# A minibinder against a bacterial Crp/Fnr family transcriptional regulator

The target was a bacterial transcriptional regulator of the Crp/Fnr family.

Target sequence: MHFVPKQQKLAADQQRLLDLFDRLDSQQRQTLLSFAAFLSSQESVESEPEEEGIHEPKQIERPQEESVVKAIKRLSESYFMLERERLLDETSSLMMAHMMQGRDAESVIDELEALFARHYQNYLDDR

Starting binder: NSEEEERTIYELVIELFALVAEIRRATRRMRREGPTNETVAEFIRASVGRHAVRQALLRLLALPN

Backbone model:
Amino acid sequence: MHFVPKQQKLAADQQRLLDLFDRLDSQQRQTLLSFAAFLSSQESVESEPEEEGIHEPKQIERPQEESVVKAIKRLSESYFMLERERLLDETSSLMMAHMMQGRDAESVIDELEALFARHYQNYLDDR
Amino acid sequence: NSEEEERTIYELVIELFALVAEIRRATRRMRREGPTNETVAEFIRASVGRHAVRQALLRLLALPN
């Protein structure tokens, strides 16, 4: 995959899709188009307007003793407005560090709190 | 119980990393050998598996009961 500079005629993902499409045979192309048609028919032709207002985190106190898993659940509830799939890779890495590297739960939870706060700041910046 | 659930979550995290590694191997093989029925099937199976594990993790981590 070549590095694509700025100022391209199409968006990077659009160009990548066209490059992939060119490599498919006719049956593969038909399958891809059928799936794309299915996906586009699920969304309204009119884009749903952005959710009104800015959501604030729920204030849930951090317990004095808490497992890493419980902390993730608490932070996910507090920051319900964040897209959880974007957070999953980073939270999974911290869980792996806790389990495999013997990092103490309190330290990992501190990092989890910083992680969620950063993503919330990004949420605010995108509004 | 809570301990069994947390063990399941960590087992899924381990599986997630293994599936990511499988996807990377399948991608490298596909680049080297081309998209054959075998290399495409390996990629799809690992990708479907990763998606399922991610959905299970999201459910278990984000739904307090």

All structures and outcomes described here were predicted by a model, and none was measured experimentally.

## Binder helix 1 and the far end of helix 2

Step 1 made p.Glu6Thr and p.Val13Lys in the binder's first helix. Glu6 had hydrogen-bonded to target Ser67 and touched Val69, while Val13 had rested against target Ser92, Met95 and Met96. Predicted binding, given these edits, dropped steeply. The variant could not be placed reliably on the target. A charged lysine probably suited the greasy methionine patch poorly, though losing Glu6 may also have mattered.

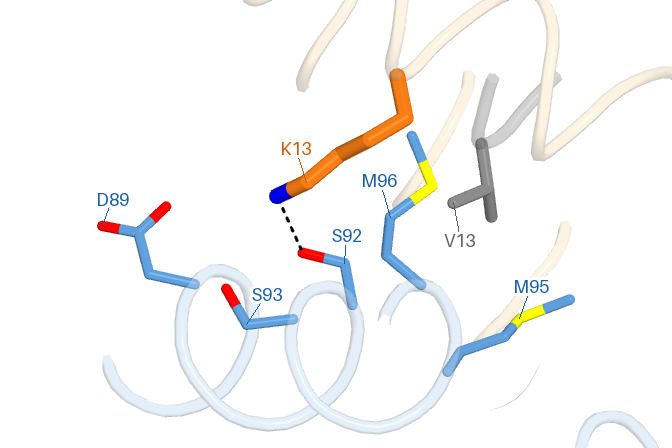
The p.Val13Lys edit near target Ser92, Met95 and Met96, with the old side chain gray, the new one orange and target residues blue. Each close-up shows one of several predicted models, with close polar atoms joined by dashes; the text follows the consensus of the predictions, so the two can differ.

Step 2 combined p.Val13Asn with p.Arg54Glu and p.Leu57Gln in helix 2. Val13 had occupied the methionine patch. Arg54 had formed a salt bridge with target Asp89 and a hydrogen bond to the Glu85 backbone, and both it and Leu57 had touched target Leu88. These edits left predicted affinity about unchanged. Asn13 hydrogen-bonded to target Ser92, Glu54 sat near the like-charged Asp89, and Gln57 made only faint contact. The binder moved, and new hydrogen bonds from its tail to target Lys70 and Lys73 may have offset the losses.

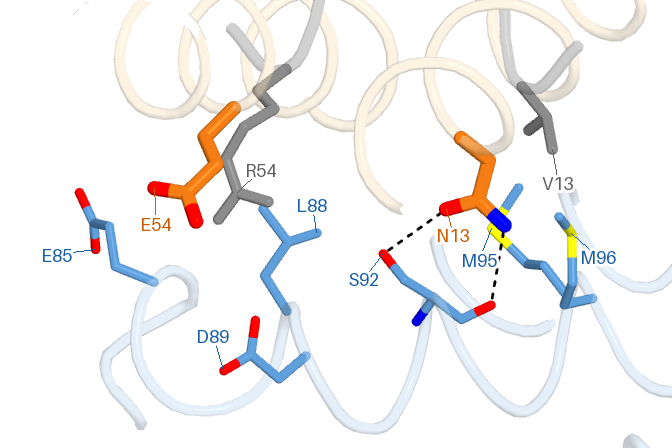
The p.Val13Asn and p.Arg54Glu edits with target Leu88, Asp89, Ser92 and Met95.

Step 3 introduced p.Ser2Pro, p.Glu5His and p.Leu60Pro. Ser2 had grazed target Lys70, Glu5 had formed a salt bridge with target Lys73, and Leu60 had brushed that same lysine. In silico, affinity declined relative to the current lead, still the starting design. In a shifted complex, His5 and the Pro60 backbone hydrogen-bonded to Lys73, while Pro2 made no lasting contact. Losing the charge pair, or straining helix 2 with proline, could explain the decline.

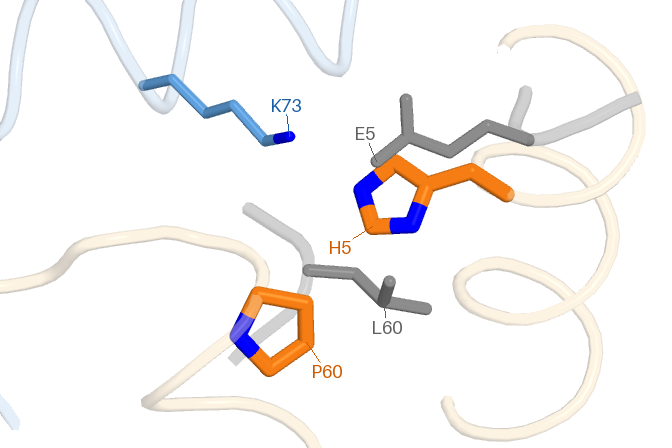
The p.Glu5His and p.Leu60Pro edits beside target Lys73.

Step 4 tried p.Phe17His, p.Val48Met and p.Arg50Lys. Phe17 had lain against target Ser92, Ser93 and Met96, Val48 had lacked a regular partner, and Arg50 had just reached target Asp89. The predicted binding verdict was steady. His17 kept only Met96, and Lys50 had no consistent contact. With the binder repositioned, Met48 met target Phe38, and binder Phe43 and Ile44 met target Phe35. This new nonpolar contact perhaps balanced the loss at position 17.

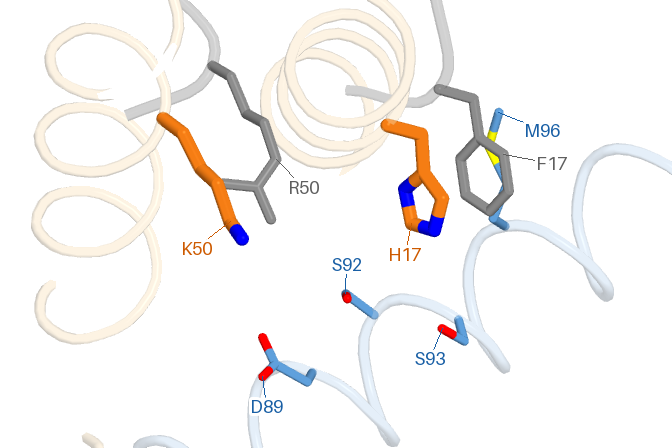
The p.Phe17His and p.Arg50Lys edits with target Asp89, Ser92, Ser93 and Met96.

Step 5 paired p.Glu6Trp with p.Leu61Ile. Glu6 had engaged target Ser67 and Val69, and Leu61 had leaned on target Ile72. Modelled binding fell. Ile61 retained Ile72, and Trp6 touched Ser67 and Val69 but lost the hydrogen bond. That loss was a plausible cost, and new backbone bonds to target Lys73 in the altered arrangement evidently did not compensate.

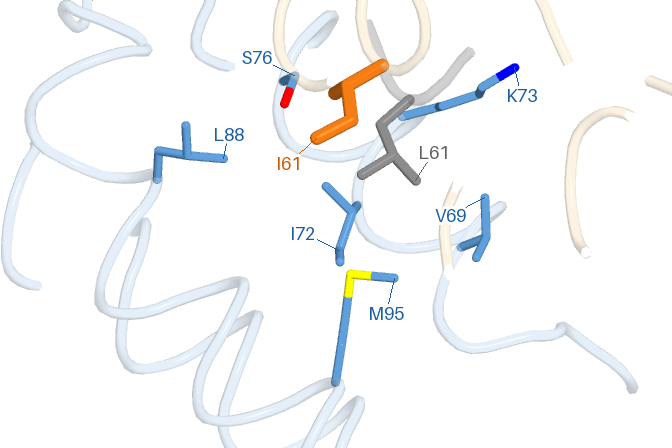
The p.Leu61Ile edit among target Val69, Ile72, Lys73 and Leu88.

## Around the target's Glu85 to Met99 stretch

Step 6 made p.Arg50Lys and, in the binder's tail, p.Pro64Ser. Arg50 had been at the fringe of target Asp89, and Pro64 had held no stable contact. The pair kept computed affinity roughly where it was. Lys50 found no partner and Ser64 only skimmed target Arg84, suggesting that both positions contributed little here.

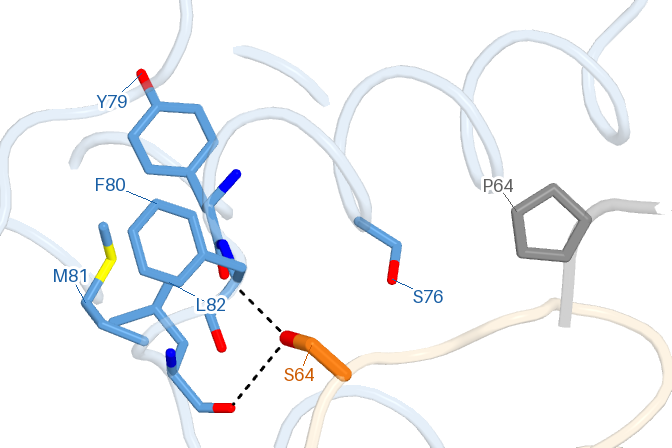
The p.Pro64Ser edit near target Ser76, Tyr79 and Phe80, with the old binder overlaid on the new pose.

Step 7 brought p.Tyr10Arg, p.Phe17Leu and p.Gln55Asn. Tyr10 had covered target Val69, Met95 and Met99 and hydrogen-bonded to His98. Phe17 had covered target Ser92, Ser93 and Met96, and Gln55 had hydrogen-bonded to target Glu85. In silico, affinity sank far below the current lead's. Arg10 kept only Met99, Leu17 lost Ser93, and the shorter Asn55 lost its partner. The binder also slid, and its Arg54 parted from target Asp89. These losses probably added up, outweighing some new contacts elsewhere.

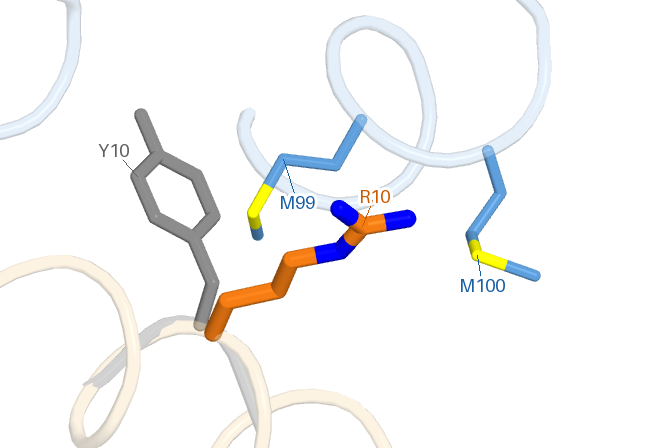
The p.Tyr10Arg edit near target Met99 and Met100, with the old binder overlaid on the new pose.

Step 8 joined p.Arg54Tyr and p.Leu61His. Arg54 had engaged target Glu85, Leu88 and Asp89, and Leu61 had touched target Ile72. The predicted binding verdict was much worse, and no trustworthy complex emerged. Since step 2 had tolerated losing Arg54, the broken salt bridge alone seemed an insufficient reason. Tyrosine's bulk, or a polar histidine against Ile72, may have contributed.

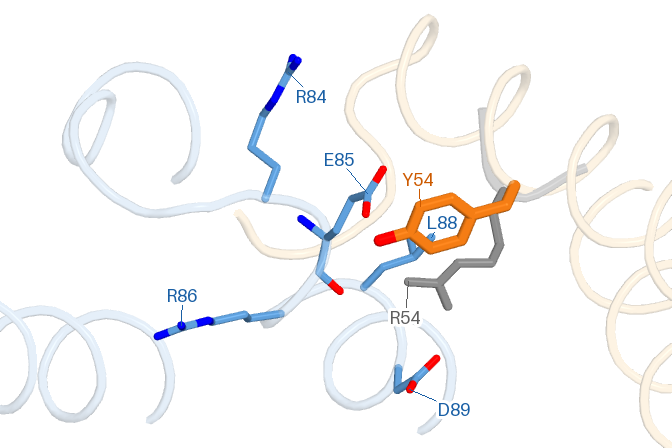
The p.Arg54Tyr edit near target Glu85, Leu88 and Asp89, with the variant overlaid on the earlier design's pose.

Step 9 tested p.Phe17Trp and p.Arg54Ile. Phe17 had sat on target Ser92, Ser93 and Met96, and Arg54 had made polar bonds to target Glu85 and Asp89. Predicted binding dropped. Trp17 hydrogen-bonded to Ser92 and kept the other contacts, while Ile54 touched target Glu85 and Leu88 without polar bonds. The binder settled differently and reached target Thr31 and Phe38. Either the larger ring or a nonpolar residue beside acidic groups could have been responsible.

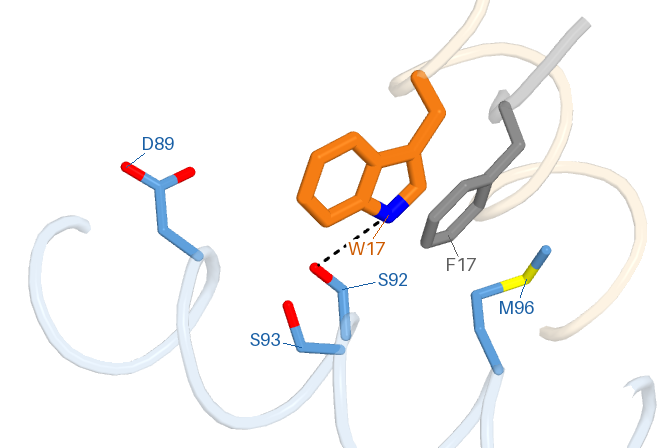
The p.Phe17Trp edit with target Ser92, Ser93 and Met96.

Step 10 made p.Glu6Ala and p.Tyr10Phe, replacing the residues that had hydrogen-bonded to target Ser67 and His98, respectively. Together they lowered predicted affinity. Ala6 lost touch with the target, Phe10 retained only target Met99, and binder Ile14 left Met99 as the helix moved. Removing both polar groups may have loosened helix 1.

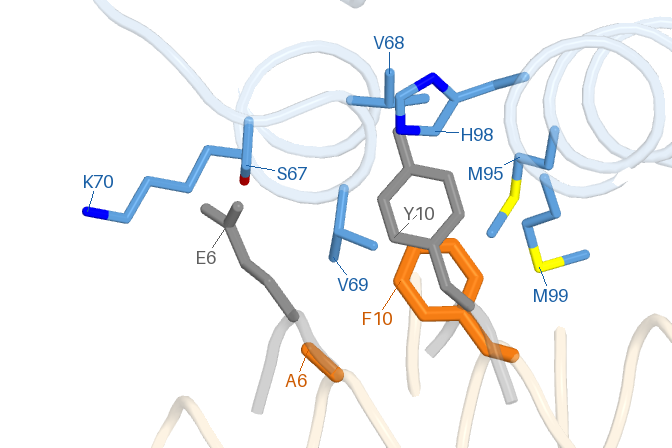
The p.Tyr10Phe and p.Glu6Ala edits with target Ser67, Val69, His98 and Met99.

Step 11 combined p.Ile9Phe, p.Tyr10Val and p.Leu58Val. Ile9 and Tyr10 had shared target Val69 and Met95, with Tyr10 extending to His98 and Met99. Leu58 had spanned target Arg84, Glu85 and Leu88. In silico, affinity fell well short of the current lead's. Phe9 added target Ile72, but Val10 kept only Met99 and Val58 only Glu85. The small valines likely left gaps, and the phenyl ring may have helped displace the binder.

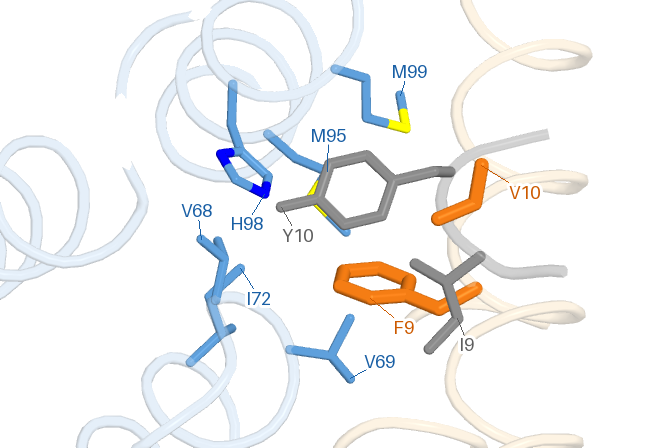
The p.Tyr10Val and p.Ile9Phe edits with target Val69, Ile72, Met95 and Met99.

## The middle of helix 2 and the binder's ends

Step 12 introduced p.Arg29Glu in helix 1 with p.Ser47Thr and p.Val48Ile in helix 2. None of the old residues had consistently touched the target. The predicted binding verdict was an improvement, and this variant became the current lead. Glu29 remained out of contact, but Thr47 met target Phe35 and Ile48 met target Phe38. In the adjusted complex, binder Ile44 and His51 joined those rings, and binder Asn37 hydrogen-bonded to target Gln28. Covering this aromatic surface was the likeliest benefit, though no edit was isolated.

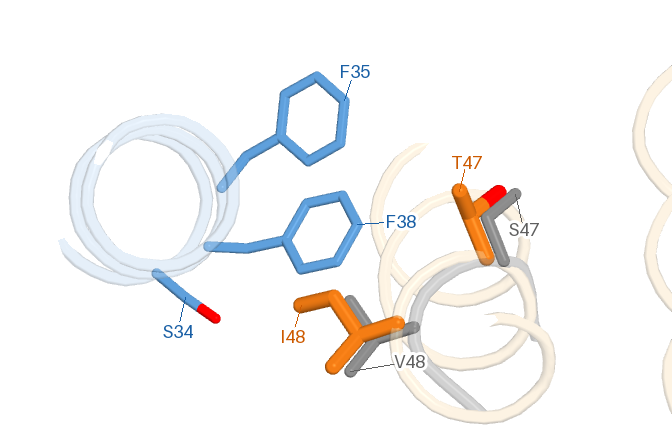
The p.Val48Ile and p.Ser47Thr edits near target Phe35 and Phe38, with the old binder overlaid on the new pose.

Step 13 added p.Ala41Gln and p.Gln55Lys to the new lead. Ala41 had lacked a partner, and Gln55 had hydrogen-bonded to target Glu85. Predicted binding stayed about level, and neither edit was kept. Neither new side chain engaged the target, and binder Asn37 lost its bond to target Gln28. Both hydrogen bonds therefore appeared dispensable.

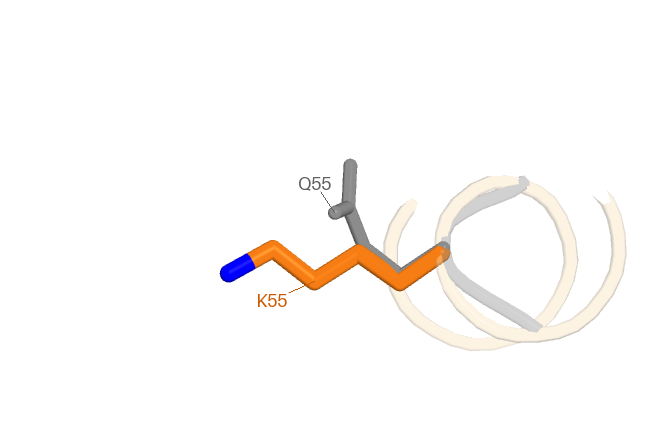
The p.Gln55Lys edit, with the old binder overlaid on the new pose and no target residue close enough to draw.

Step 14 made p.Glu6Asp and p.Pro64Ile. Glu6 had contacted target Ser67 and Val69, whereas Pro64 had no dependable partner. These edits sharply lowered predicted affinity, leaving the binder's placement uncertain. Aspartate keeps the charge but is shorter and less suited to helices, so reach may have mattered at position 6. An effect of Ile64 could not be excluded.

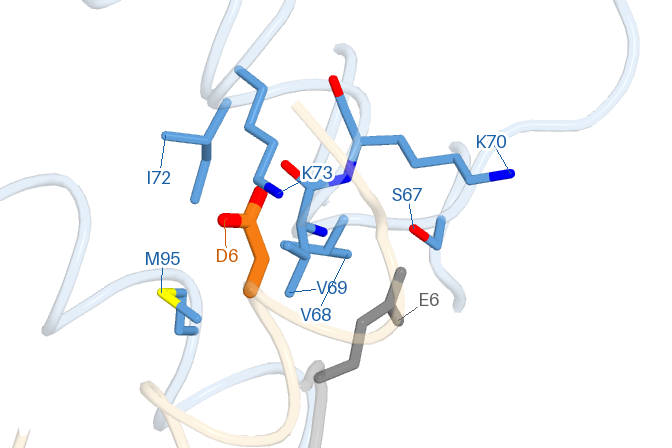
The p.Glu6Asp edit near target Ser67, Val69 and Lys70, with the variant overlaid on the earlier design's pose.

## Binder position 10 and other contact sites

Step 15 paired p.Tyr10Val with p.Phe17His. Tyr10 had touched target Val69, Met95, His98 and Met99, and Phe17 had touched target Ser92, Ser93 and Met96. In silico, affinity declined relative to the current lead. Val10 held only Met99, which binder Ile14 lost. His17 hydrogen-bonded to the Ser92 backbone and kept Ser93 and Met96. Thinner nonpolar cover over the methionines was a possible cause.

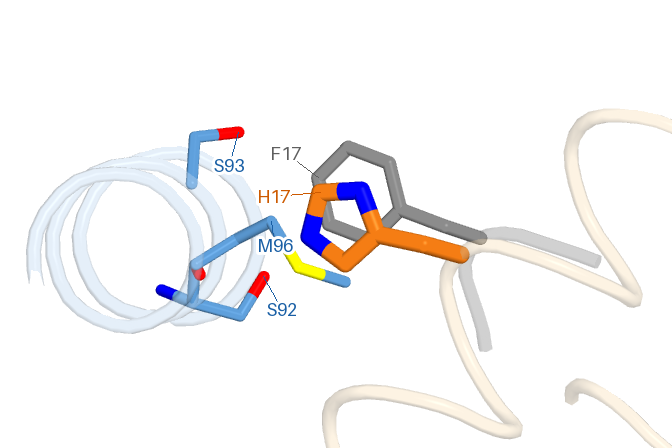
The p.Phe17His edit with target Ser92, Ser93 and Met96.

Step 16 tried p.Tyr10Gln and p.His51Tyr. Tyr10 still had its broad contacts from target Val69 to Met99, and His51 had rested on target Phe38. The predicted binding verdict was better, making this the current lead. Tyr51 touched both Phe38 and target Gln42, while Gln10 kept only Met99. Binder Val13 took over from Ile14 at Met99, and binder Asn37 switched to target Gln27. The larger ring at 51 may have supplied the gain, or glutamine may have suited the helix better than valine had. Either way, Tyr10 was replaceable in this setting.

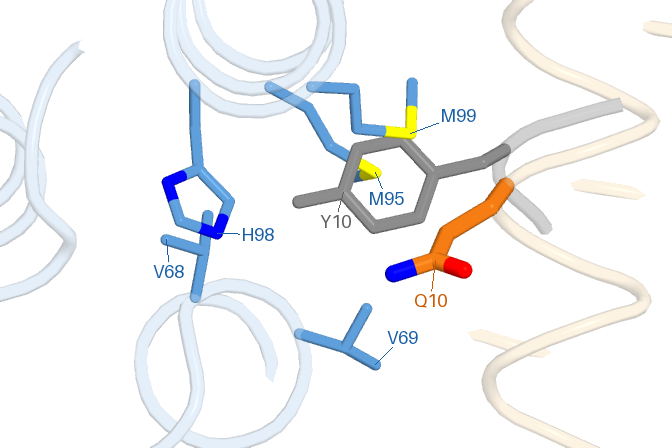
The p.Tyr10Gln edit with target Val69, Met95, His98 and Met99.

Step 17 made p.Gln10Ala, p.Leu57Gln and p.Pro64Ala. Gln10 had touched target Met99, Leu57 had touched target Leu88, and Pro64 had grazed target Lys73. Predicted binding dropped heavily, and no reliable arrangement was found. Step 2 had tolerated Gln57 in a different setting, so trimming position 10, alone or with the other edits, was a possible cause.

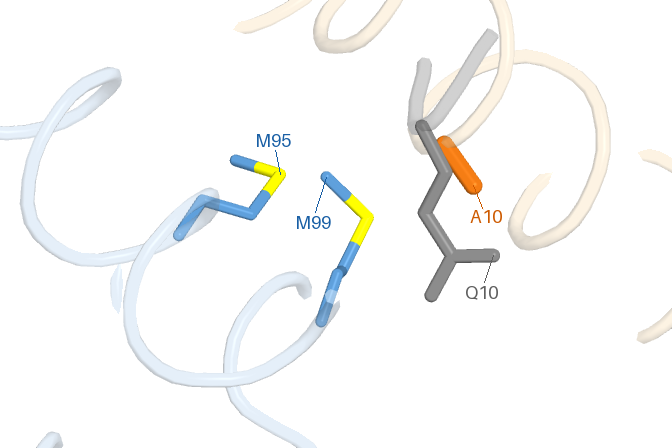
The p.Gln10Ala edit near target Met95 and Met99, with the variant overlaid on the earlier design's pose.

## The whole interface

The best design came from step 16 and carried p.Tyr10Gln, p.Arg29Glu, p.Ser47Thr, p.Val48Ile and p.His51Tyr. Its predicted binding was far better than the starting design's, and its interface was modelled with confidence.

Final binder: NSEEEERTIQELVIELFALVAEIRRATREMRREGPTNETVAEFIRATIGRYAVRQALLRLLALPN

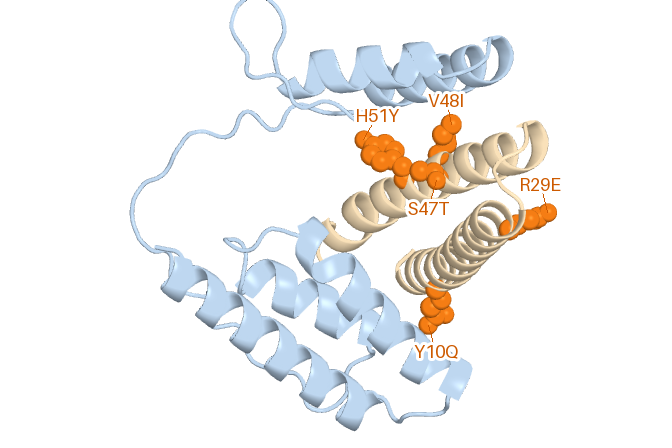
The final complex, with the target pale blue, the binder pale orange and side chains that differ from the start as orange spheres.

The predictions favored a binder that covered both the target's methionine patch and its Phe35 and Phe38 rings. Binder Ile9, Val13, Ile14 and Phe17 gave nonpolar cover to the patch around target Met95, Met96, Met99 and Met100, with Gln10 alongside. Binder Ile44, Thr47, Ile48 and Tyr51 supplied branched and aromatic side chains for the rings, the region where both improving steps added contacts. Binder leucines 57, 58 and 61 covered target Leu88 and Ile72.

At the edges, the predictions favored glutamates at binder positions 5 and 6, facing target Lys73, Lys70 and Ser67. Every variant that replaced Glu6 fared worse, although each carried another edit. Binder Arg50 and Arg54 complemented target Asp89 in the final design, but each could be replaced in some setting, as could Gln55.

Since edits always came in groups, the cautions remain inferences. The predictions argued against positive charge in the methionine patch, very small side chains at positions 10 and 58, proline late in helix 2, and tyrosine or isoleucine at position 54.